Client: The target is the bacterial ferredoxin-type protein NapF: MPNSGSSPFRPPWSVPEIDFIDLCDGCGHCITACPDKLIVVGRGKLPRMDFSRGGCDFCMACVSACKTGALVEAVQSDQLPWKIKALIQPGCLSLQAVICRSCGEVCDERAIRFTPEPGGVARPSLSTDSCTGCGACFSVCPIQAVTLSSTNEPRNQAA

The starting nanobody is: EVQLVESGGGLVQTGGSLRLSCTASGSTISLYNMGWYRQVPGTQYELVAGISIKGTIYYEDSVKGRFTISRDNAKNTLYLQMNSLKPEDTGMYYCAGFYYRTLSKSWGQGTQVTVSS

A model of the two together, with the target as the first chain:
């Protein structure tokens, strides 16, 4: 399988990737625990997110099932479950003047808004601050113009 | 910001039952992934049971079949019914809510559960 040039997205509350690879034993408990079946077996039996089936609601079932510390919730407030954000790429149908609102309709956080434009087709914009990275918008885009990326450090996303 | 207050803890003998309540104010619990955590002093917090905003329920293996989480949105209250209690269930029990829009967590102050042998 050719690599797309980025690391797989780990389940929410994952430790950093270097530590994740060392701690995860591939037991699959997080995969079984996810009620929306968003966690699948990846390379080396390590779990990865599959947002093709929908978005994560941050229910914590996966972290509750993990026994090795590869997924761990620090009980102190302010821990983010991940740094994933959605991006709307220029190929978006609405940016090409074709009516489409699918991504805005599934965005429970209202991070994606459609603004009327002169000439009739509303244009989407995404507020990074409001985006949880849940991935719901990824699965509904008919041309795959919505992508997901980790924003820990923007320049490091290419690595 | 939601405020959470636990009640219903106490001393109970092995095999007994307790019902914990968590009453919320300042926001509605239907907007939160809700959970019960417990801690024995000097140990890490353990997520005992949870209920997502979509209604998906999960339990830690050691409490399955004995504990039942539920919520009453009209009373803005989360419950944990604890049956067949064991000494290892002893700990401080906390209600917590995770607000998905801000990815932030709110905690109650806790209620003590003590199970004597």
């Amino acid at each position: 399988m050719p690599n797309s040039g980025s690391s797989p997205f780990r389940p929410p509350w994952s430790v950093p990737e270097i530590d994740f690879i060392d701690l995860c034993d591939g037991c699959g408990h997080c995969i079984t625990a996810c009620p929306d079946k968003l966690i699948v077996v990846g390379r080396g039996k390590l779990p990865r997110m599959d947002f093709s089936r929908g978005g994560c609601d941050f229910c914590m079932a996966c972290v509750s099932a993990c026994k090795t510390g590869a997924l761990v919730e620090a009980v102190q407030s302010d821990q983010l479950p991940w740094k994933i954000k959605a991006l709307i790429q220029p190929g978006c149908l609405s940016l090409q003047a074709v009516i489409c609102r699918s991504c805005g309709e599934v965005c429970d956080e209202r991070a994606i808004r459609f603004t009327p434009e002169p000439g009739g087709v509303a244009r989407p914009s995404l507020s990074t601050d409001s985006c949880t990275g849940c991935g719901a918008c990824f699965s509904v885009c008919p041309i795959q113009a919505v992508t997901l990326s980790s924003t820990n450090e923007p320049r490091n996303q290419a690595a | 910001e939601v405020q959470l207050v636990e009640s219903g803890g106490g001393l109970v003998q092995t095999g007994g039952s307790l019902r914990l309540s968590c009453t919320a104010s300042g926001s509605t619990i239907s907007l939160y992934n809700m959970g019960w955590y417990r801690q024995v002093p000097g140990t890490q917090y353990e997520l005992v049971a949870g209920i997502s905003i979509k209604g998906t329920i999960y339990y830690e293996d050691s409490v399955k079949g004995r504990f039942t989480i539920s919520r009453d949105n009209a009373k803005n209250t989360l419950y944990l019914q604890m049956n067949s209690l064991k000494p290892e269930d002893t700990g401080m029990y906390y209600c917590a809510g995770f607000y998905y829009r801000t990815l932030s967590k709110s905690w109650g102050q806790g209620t003590q559960v003590t199970v004597s042998s």

Where does it sit?

Consultant: Mostly on loops, numbering each chain sequentially. Its CDR1 and CDR2 meet the target's D57 through S64, its CDR3 lies against the target's W13, F58, L80 and P81, and its framework reaches the target's M60, E73 and V75. All structures and outcomes here are computed, not measured, with each effect judged from a predicted interface. Each step is compared with the incumbent, the best design so far.

Client: What does S52T/T56S do? In CDR2, S52 packs against the target's C59, and T56 grazes its P35.

Consultant: The pair is computed to be unfavorable. No reliable pose emerges, so the new contacts are unknown. Threonine's extra methyl may crowd C59, but the two mutations cannot be separated.

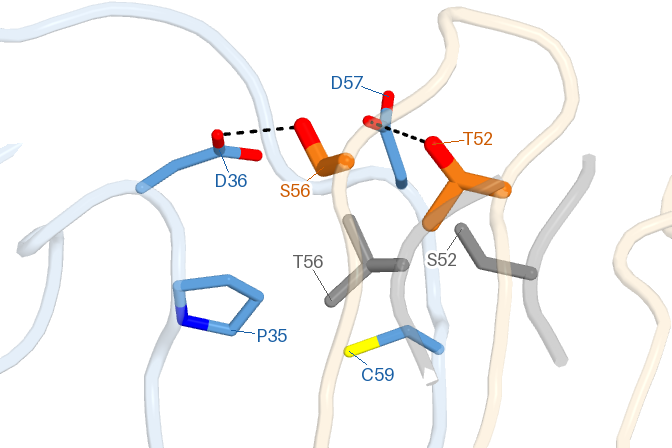
S52T/T56S near the target's P35, D36, D57 and C59, with old side chains gray, new ones orange and target residues blue. Each close-up shows one of several predicted models, with close polar atoms joined by dashes; some don't hold up in repeat predictions, and the text doesn't count them.

Client: And L103I/K105I in CDR3? L103 nestles among the target's F58, L80, P81 and T132, while K105 forms a salt bridge with its E73.

Consultant: It comes out behind in the prediction, with no dependable placement. Isoleucine cannot keep the salt bridge, and branching closer to the backbone may fit poorly at 103. Either could be responsible.

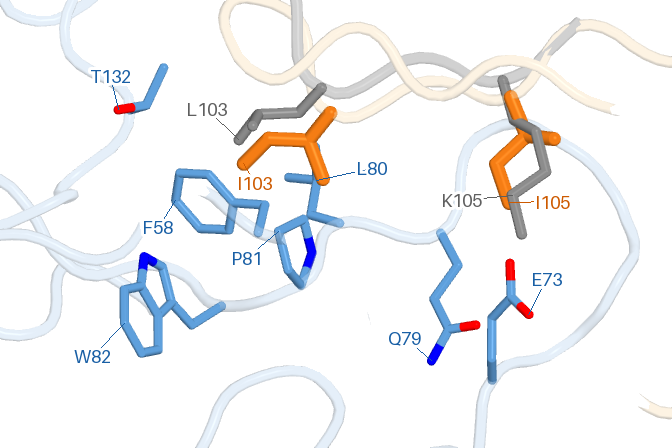
L103I/K105I with the target's F58, E73, L80, P81 and T132.

Client: What about N33M/L103T? N33, in CDR1, hydrogen-bonds to the target's backbone at D57 and F58, and L103 has the same nonpolar neighbors.

Consultant: This too is computed to be unfavorable, and the pose is uncertain. Methionine lacks the amide for those bonds, and threonine offers less nonpolar surface than leucine, so both plausibly cost something.

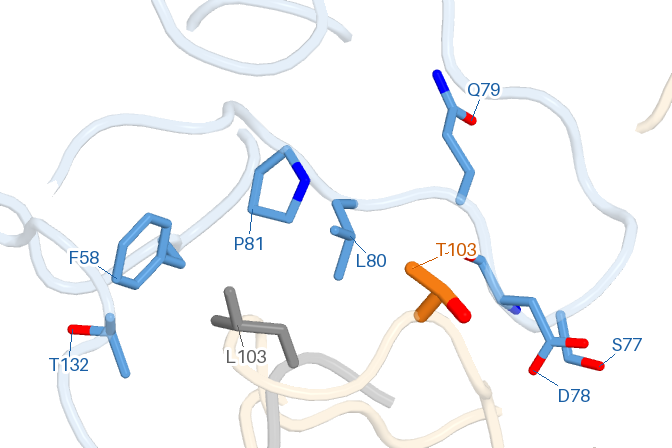
L103T beside the target's F58, L80, P81 and T132.

Client: Take K105D alone, replacing the lysine paired with the target's E73.

Consultant: It falls behind in the prediction and yields no trustworthy complex. An acid facing another acid probably turns attraction into repulsion.

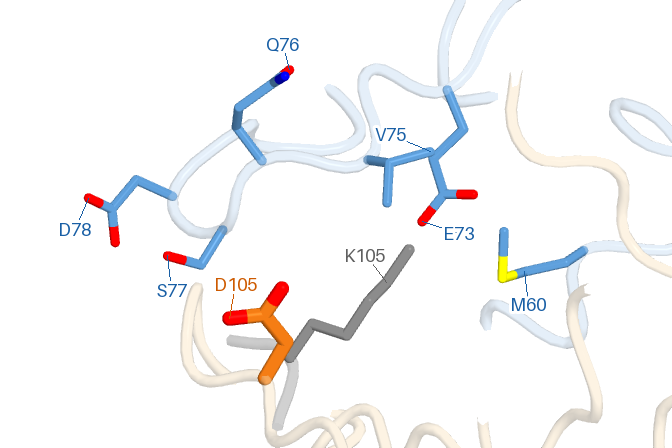
K105D with the target's M60, E73, V75 and D78.

Client: How does R101Y/L103Y fare? R101, in CDR3, lies near the target's like-charged R110, and L103 rests on the patch around its F58.

Consultant: The combination is computed to be unfavorable, leaving the nanobody without a settled position, so the incumbent is still the starting design. Removing a repulsion might help, but the ring at 103 may be too bulky, or the arginine may be useful beside the target's acidic D108 and E109.

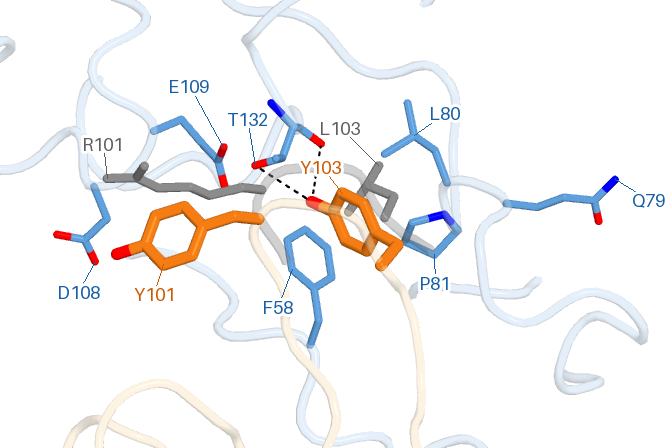
R101Y/L103Y near the target's F58, L80, P81, D108 and E109.

Client: What happens with Y58F/K105R? Y58, in CDR2, hydrogen-bonds to the target's C59 backbone and lies against its C59, M60, A61 and S64. K105 pairs with its E73.

Consultant: It comes out far ahead in the prediction and becomes the incumbent. The binder's F58 keeps the packing without the hydrogen bond, suggesting that the ring matters more than the hydroxyl. R105 only brushes the target's W13, M60, A74 and V75 in this model, and the binder's Y100 gains contact with the target's D108. These contacts do not explain so large a gain, and neither mutation can take sole credit.

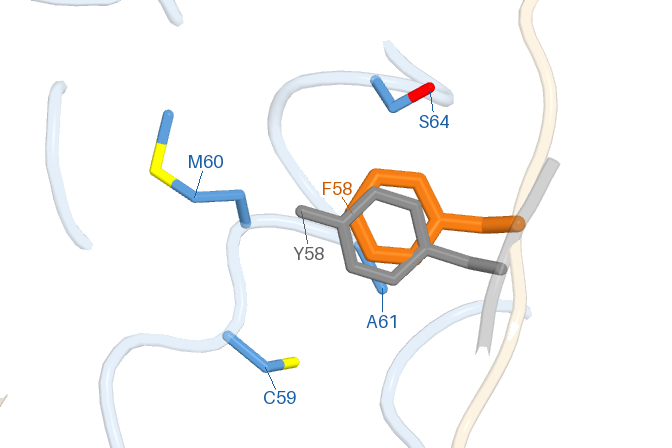
Y58F against the target's C59, M60, A61 and S64.

Client: And I53R/S104R? I53, in CDR2, just reaches the target's D57, and S104, in CDR3, has no consistent partner.

Consultant: The pair is computed to be favorable, and both mutations carry forward. R53 forms a salt bridge with D57, while R104 makes no lasting contact. Placing a positive charge beside that acid is the likelier explanation, though its effect is not isolated.

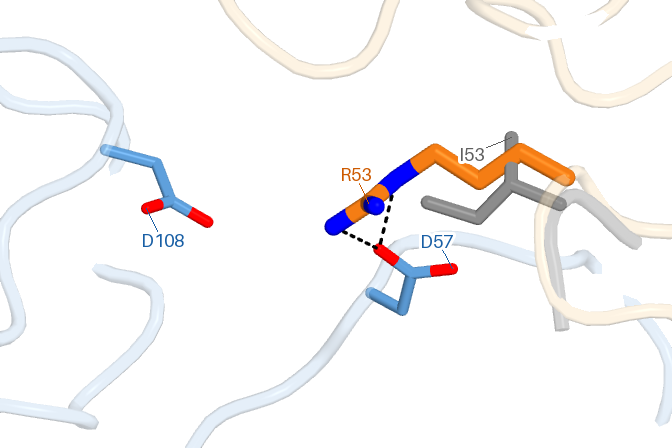
I53R with the target's D57 and D108.

Client: What of L103M by itself? The leucine still touches the target's F58, L80, P81 and T132.

Consultant: Methionine comes out behind in the prediction. It keeps the other neighbors but loses L80, and the binder's Y37 stops packing against the target's E73. Leucine's compact, forked shape seems to fit this patch better than a flexible, unbranched chain.

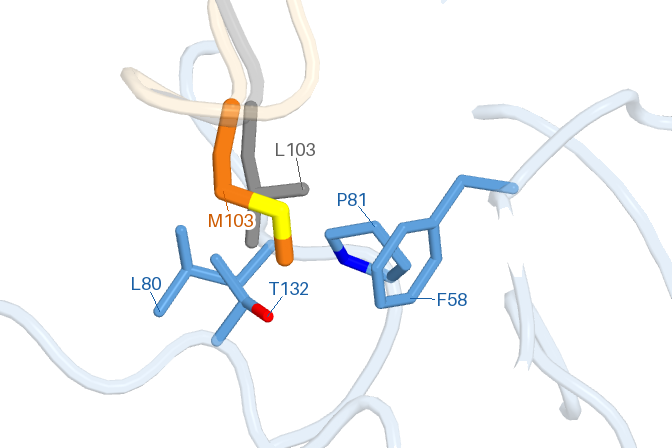
L103M among the target's F58, L80, P81 and T132.

Client: Consider T56G/L103Y. T56 now rests on the target's P35, and L103 is in its usual patch.

Consultant: That is computed to be strongly unfavorable. G56 holds no contact, and Y103 keeps the target's L80, P81 and T132 but loses its F58. The binder's N33 also loses its bond to that residue's backbone, F98 leaves the target's W13, and R101 leaves its R110. The larger ring may disturb the fit, while glycine gives up packing and loosens CDR2.

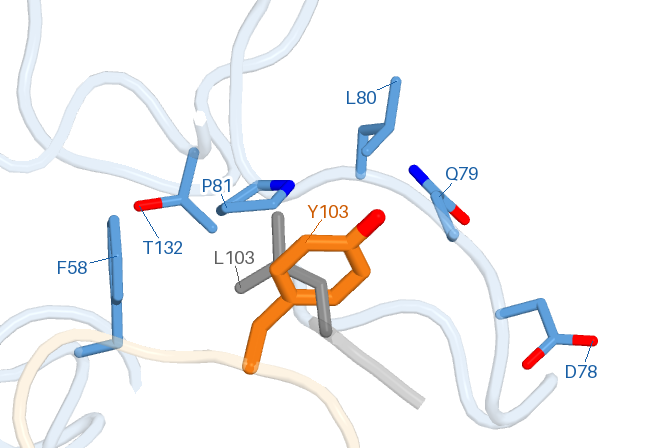
L103Y beside the target's F58, L80, P81 and T132.

Client: How about R105Y? In the incumbent, R105 now makes a salt bridge with the target's E73.

Consultant: It comes out far behind in the prediction, with no credible pose. Isoleucine, aspartate and tyrosine here all appear in losing variants, which suggests that E73 wants a positive partner.

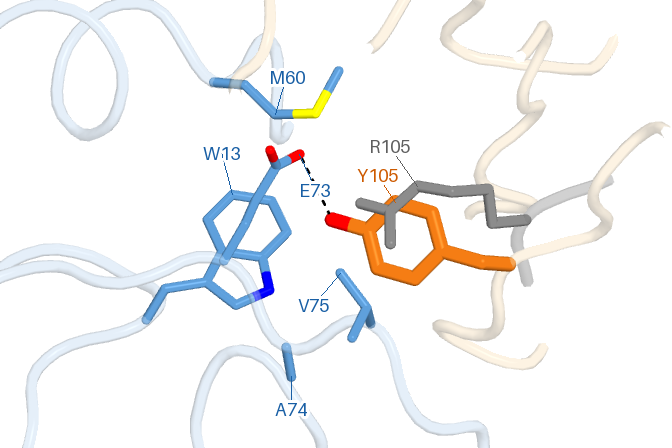
R105Y with the target's W13, M60, E73 and V75.

Client: And R53H/F98E? R53 pairs with the target's D57, and F98, in CDR3, lies against its W13 and F58.

Consultant: The step is computed to be strongly unfavorable, and the placement is unreliable. Histidine is shorter and mostly neutral, while glutamate would put a charge against aromatic rings. Either might spoil the interface.

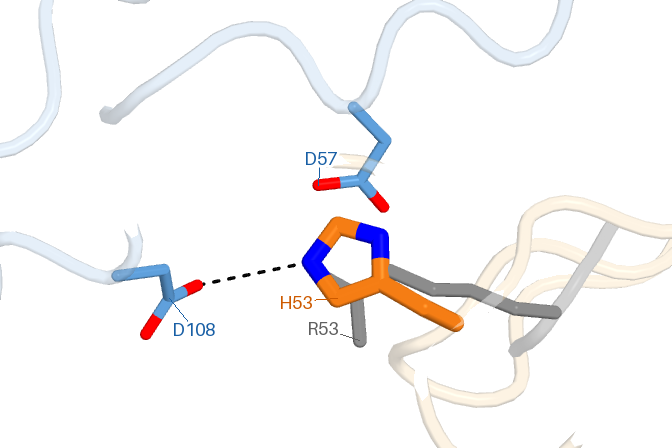
R53H near the target's D57 and D108.

Client: What does Y100F do? This CDR3 tyrosine leans on the target's D108.

Consultant: It comes out about level in the prediction, so the incumbent stays. F100 still meets D108, suggesting the hydroxyl is dispensable. The binder's R105 gains packing with the target's E73 and a bond to its V75 backbone. Meanwhile the binder's F98, R101 and L103 lose the target's F58, D108 and L80, respectively. The changes may roughly cancel.

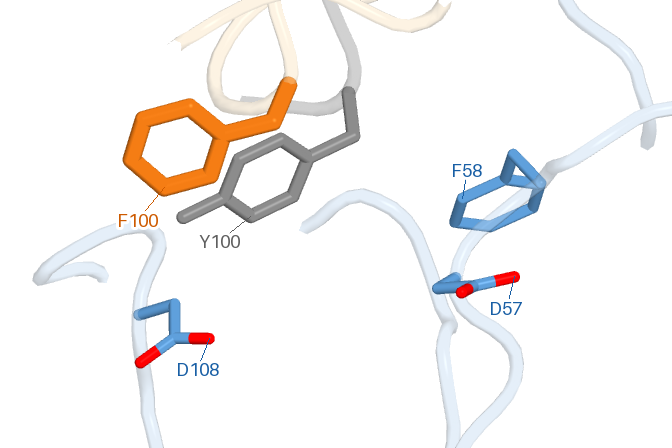
Y100F with the target's D57, F58 and D108.

Client: What about R101E/L103E? R101 now packs against the target's D108 and bonds to its backbone, still near R110. L103 covers the patch at the target's F58.

Consultant: This lands far behind in the prediction, without a convincing pose. E101 would face the target's acidic D108 and E109, probably outweighing any attraction to R110, and E103 would bring charge into a largely nonpolar patch.

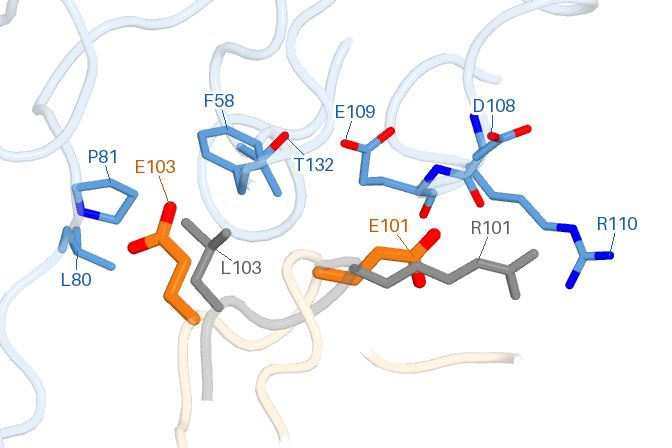
R101E/L103E near the target's F58, L80, P81, D108, E109 and R110.

Client: And Y99D? That CDR3 tyrosine has no stable contact with the target.

Consultant: It is computed to be favorable and joins the incumbent. D99 has no stable contact either. The binder's R101 gains the target's E109 and leaves R110, though it loses its backbone bond to D108, and Y37 loses its packing on the target's E73. An indirect adjustment of CDR3 is plausible, but the contacts do not settle the cause.

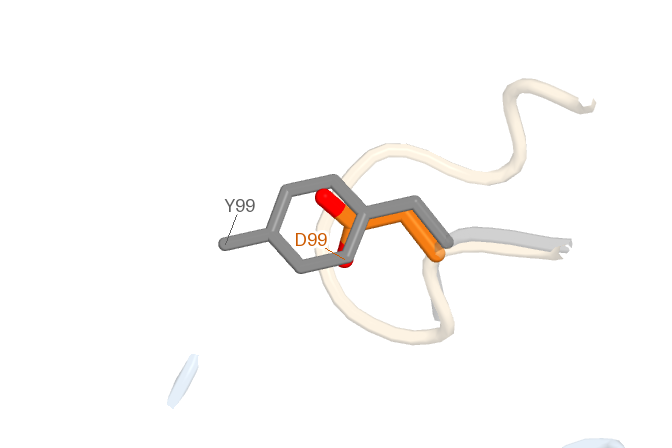
Y99D, with no target residue close enough to draw.

Client: How does N33G/R101K fare? N33 bonds to the target's D57 and F58 backbone and touches its C59. R101 lies along its D108 and E109.

Consultant: It comes out far behind in the prediction, and the pose shifts. G33 loses its hold, and K101 only skims E109. The binder's R53 and K54 find salt bridges with the target's E109 and D108, and Y100 bonds to its D57 backbone. However, the binder's Y37, F58 and D61 lose their hydrogen bond, packing and salt bridge with the target's E73, M60 and K67, respectively. N33 may anchor the pose, although the lysine could share the blame.

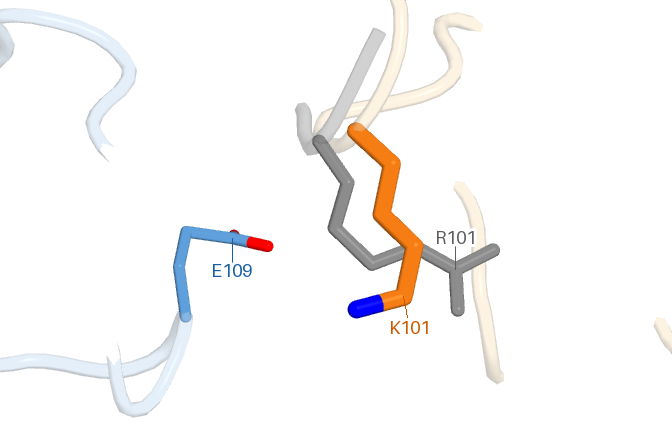
R101K beside the target's E109.

Client: And R53K/F98Y? R53 now only grazes the target's D57 and D108, while F98 sits against its W13 and F58.

Consultant: Together they are computed to be strongly unfavorable. K53 has no persistent contact. Y98 keeps W13 but trades the target's F58 for M60, and the binder's N33 loses its packing on the target's C59. The added hydroxyl may push the ring out of place, though lysine's shorter reach could also matter.

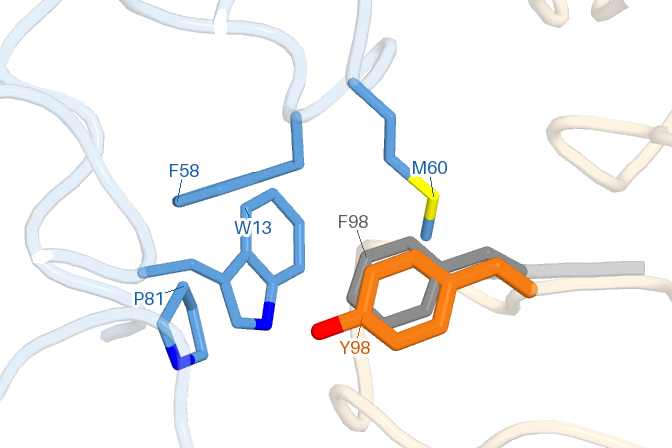
F98Y with the target's W13, F58, M60 and P81.

Client: Which design is best overall?

Consultant: The one carrying I53R/Y58F/Y99D/S104R/K105R, which comes out far ahead of the start in the prediction, with a confidently modelled interface: EVQLVESGGGLVQTGGSLRLSCTASGSTISLYNMGWYRQVPGTQYELVAGISRKGTIFYEDSVKGRFTISRDNAKNTLYLQMNSLKPEDTGMYYCAGFDYRTLRRSWGQGTQVTVSS

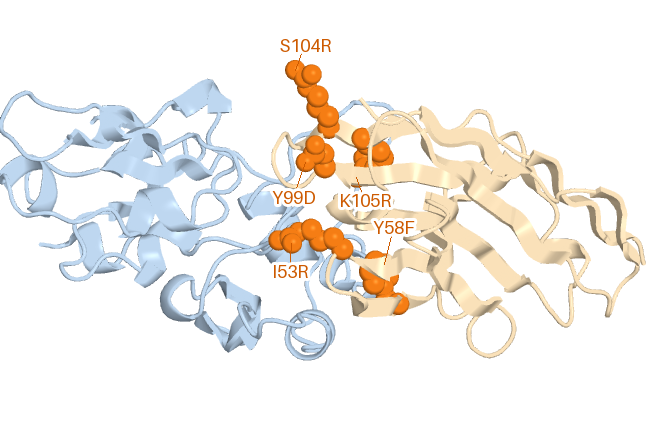
The final complex, with the target pale blue, the binder pale orange and the side chains that differ from the start as orange spheres.

Client: What does this target want from a binder?

Consultant: The predictions favor a nonpolar center with polar anchors around it. On the binder, that means leucine at 103 and phenylalanine at 98 around the target's F58, and phenylalanine at 58 over the target's C59 to S64. They favor keeping N33 for backbone hydrogen bonds, the small S52 and T56 against the target's C59 and P35, and the framework's Y37, Y45 and W107 around its V75.

They also favor arginine at 105 facing the target's E73, and at 53 and 101 near its acidic D57, D108 and E109. Position 100 accepts tyrosine or phenylalanine, and aspartate at 99 seems to help indirectly.

Avoid losing the positive charge at 105, reshaping L103, putting acids at 98, 101 or 103, or trimming 33 or 56 to glycine. Much of this rests on paired mutations, so the firmest predicted lessons come from the single changes at 99, 100, 103 and 105.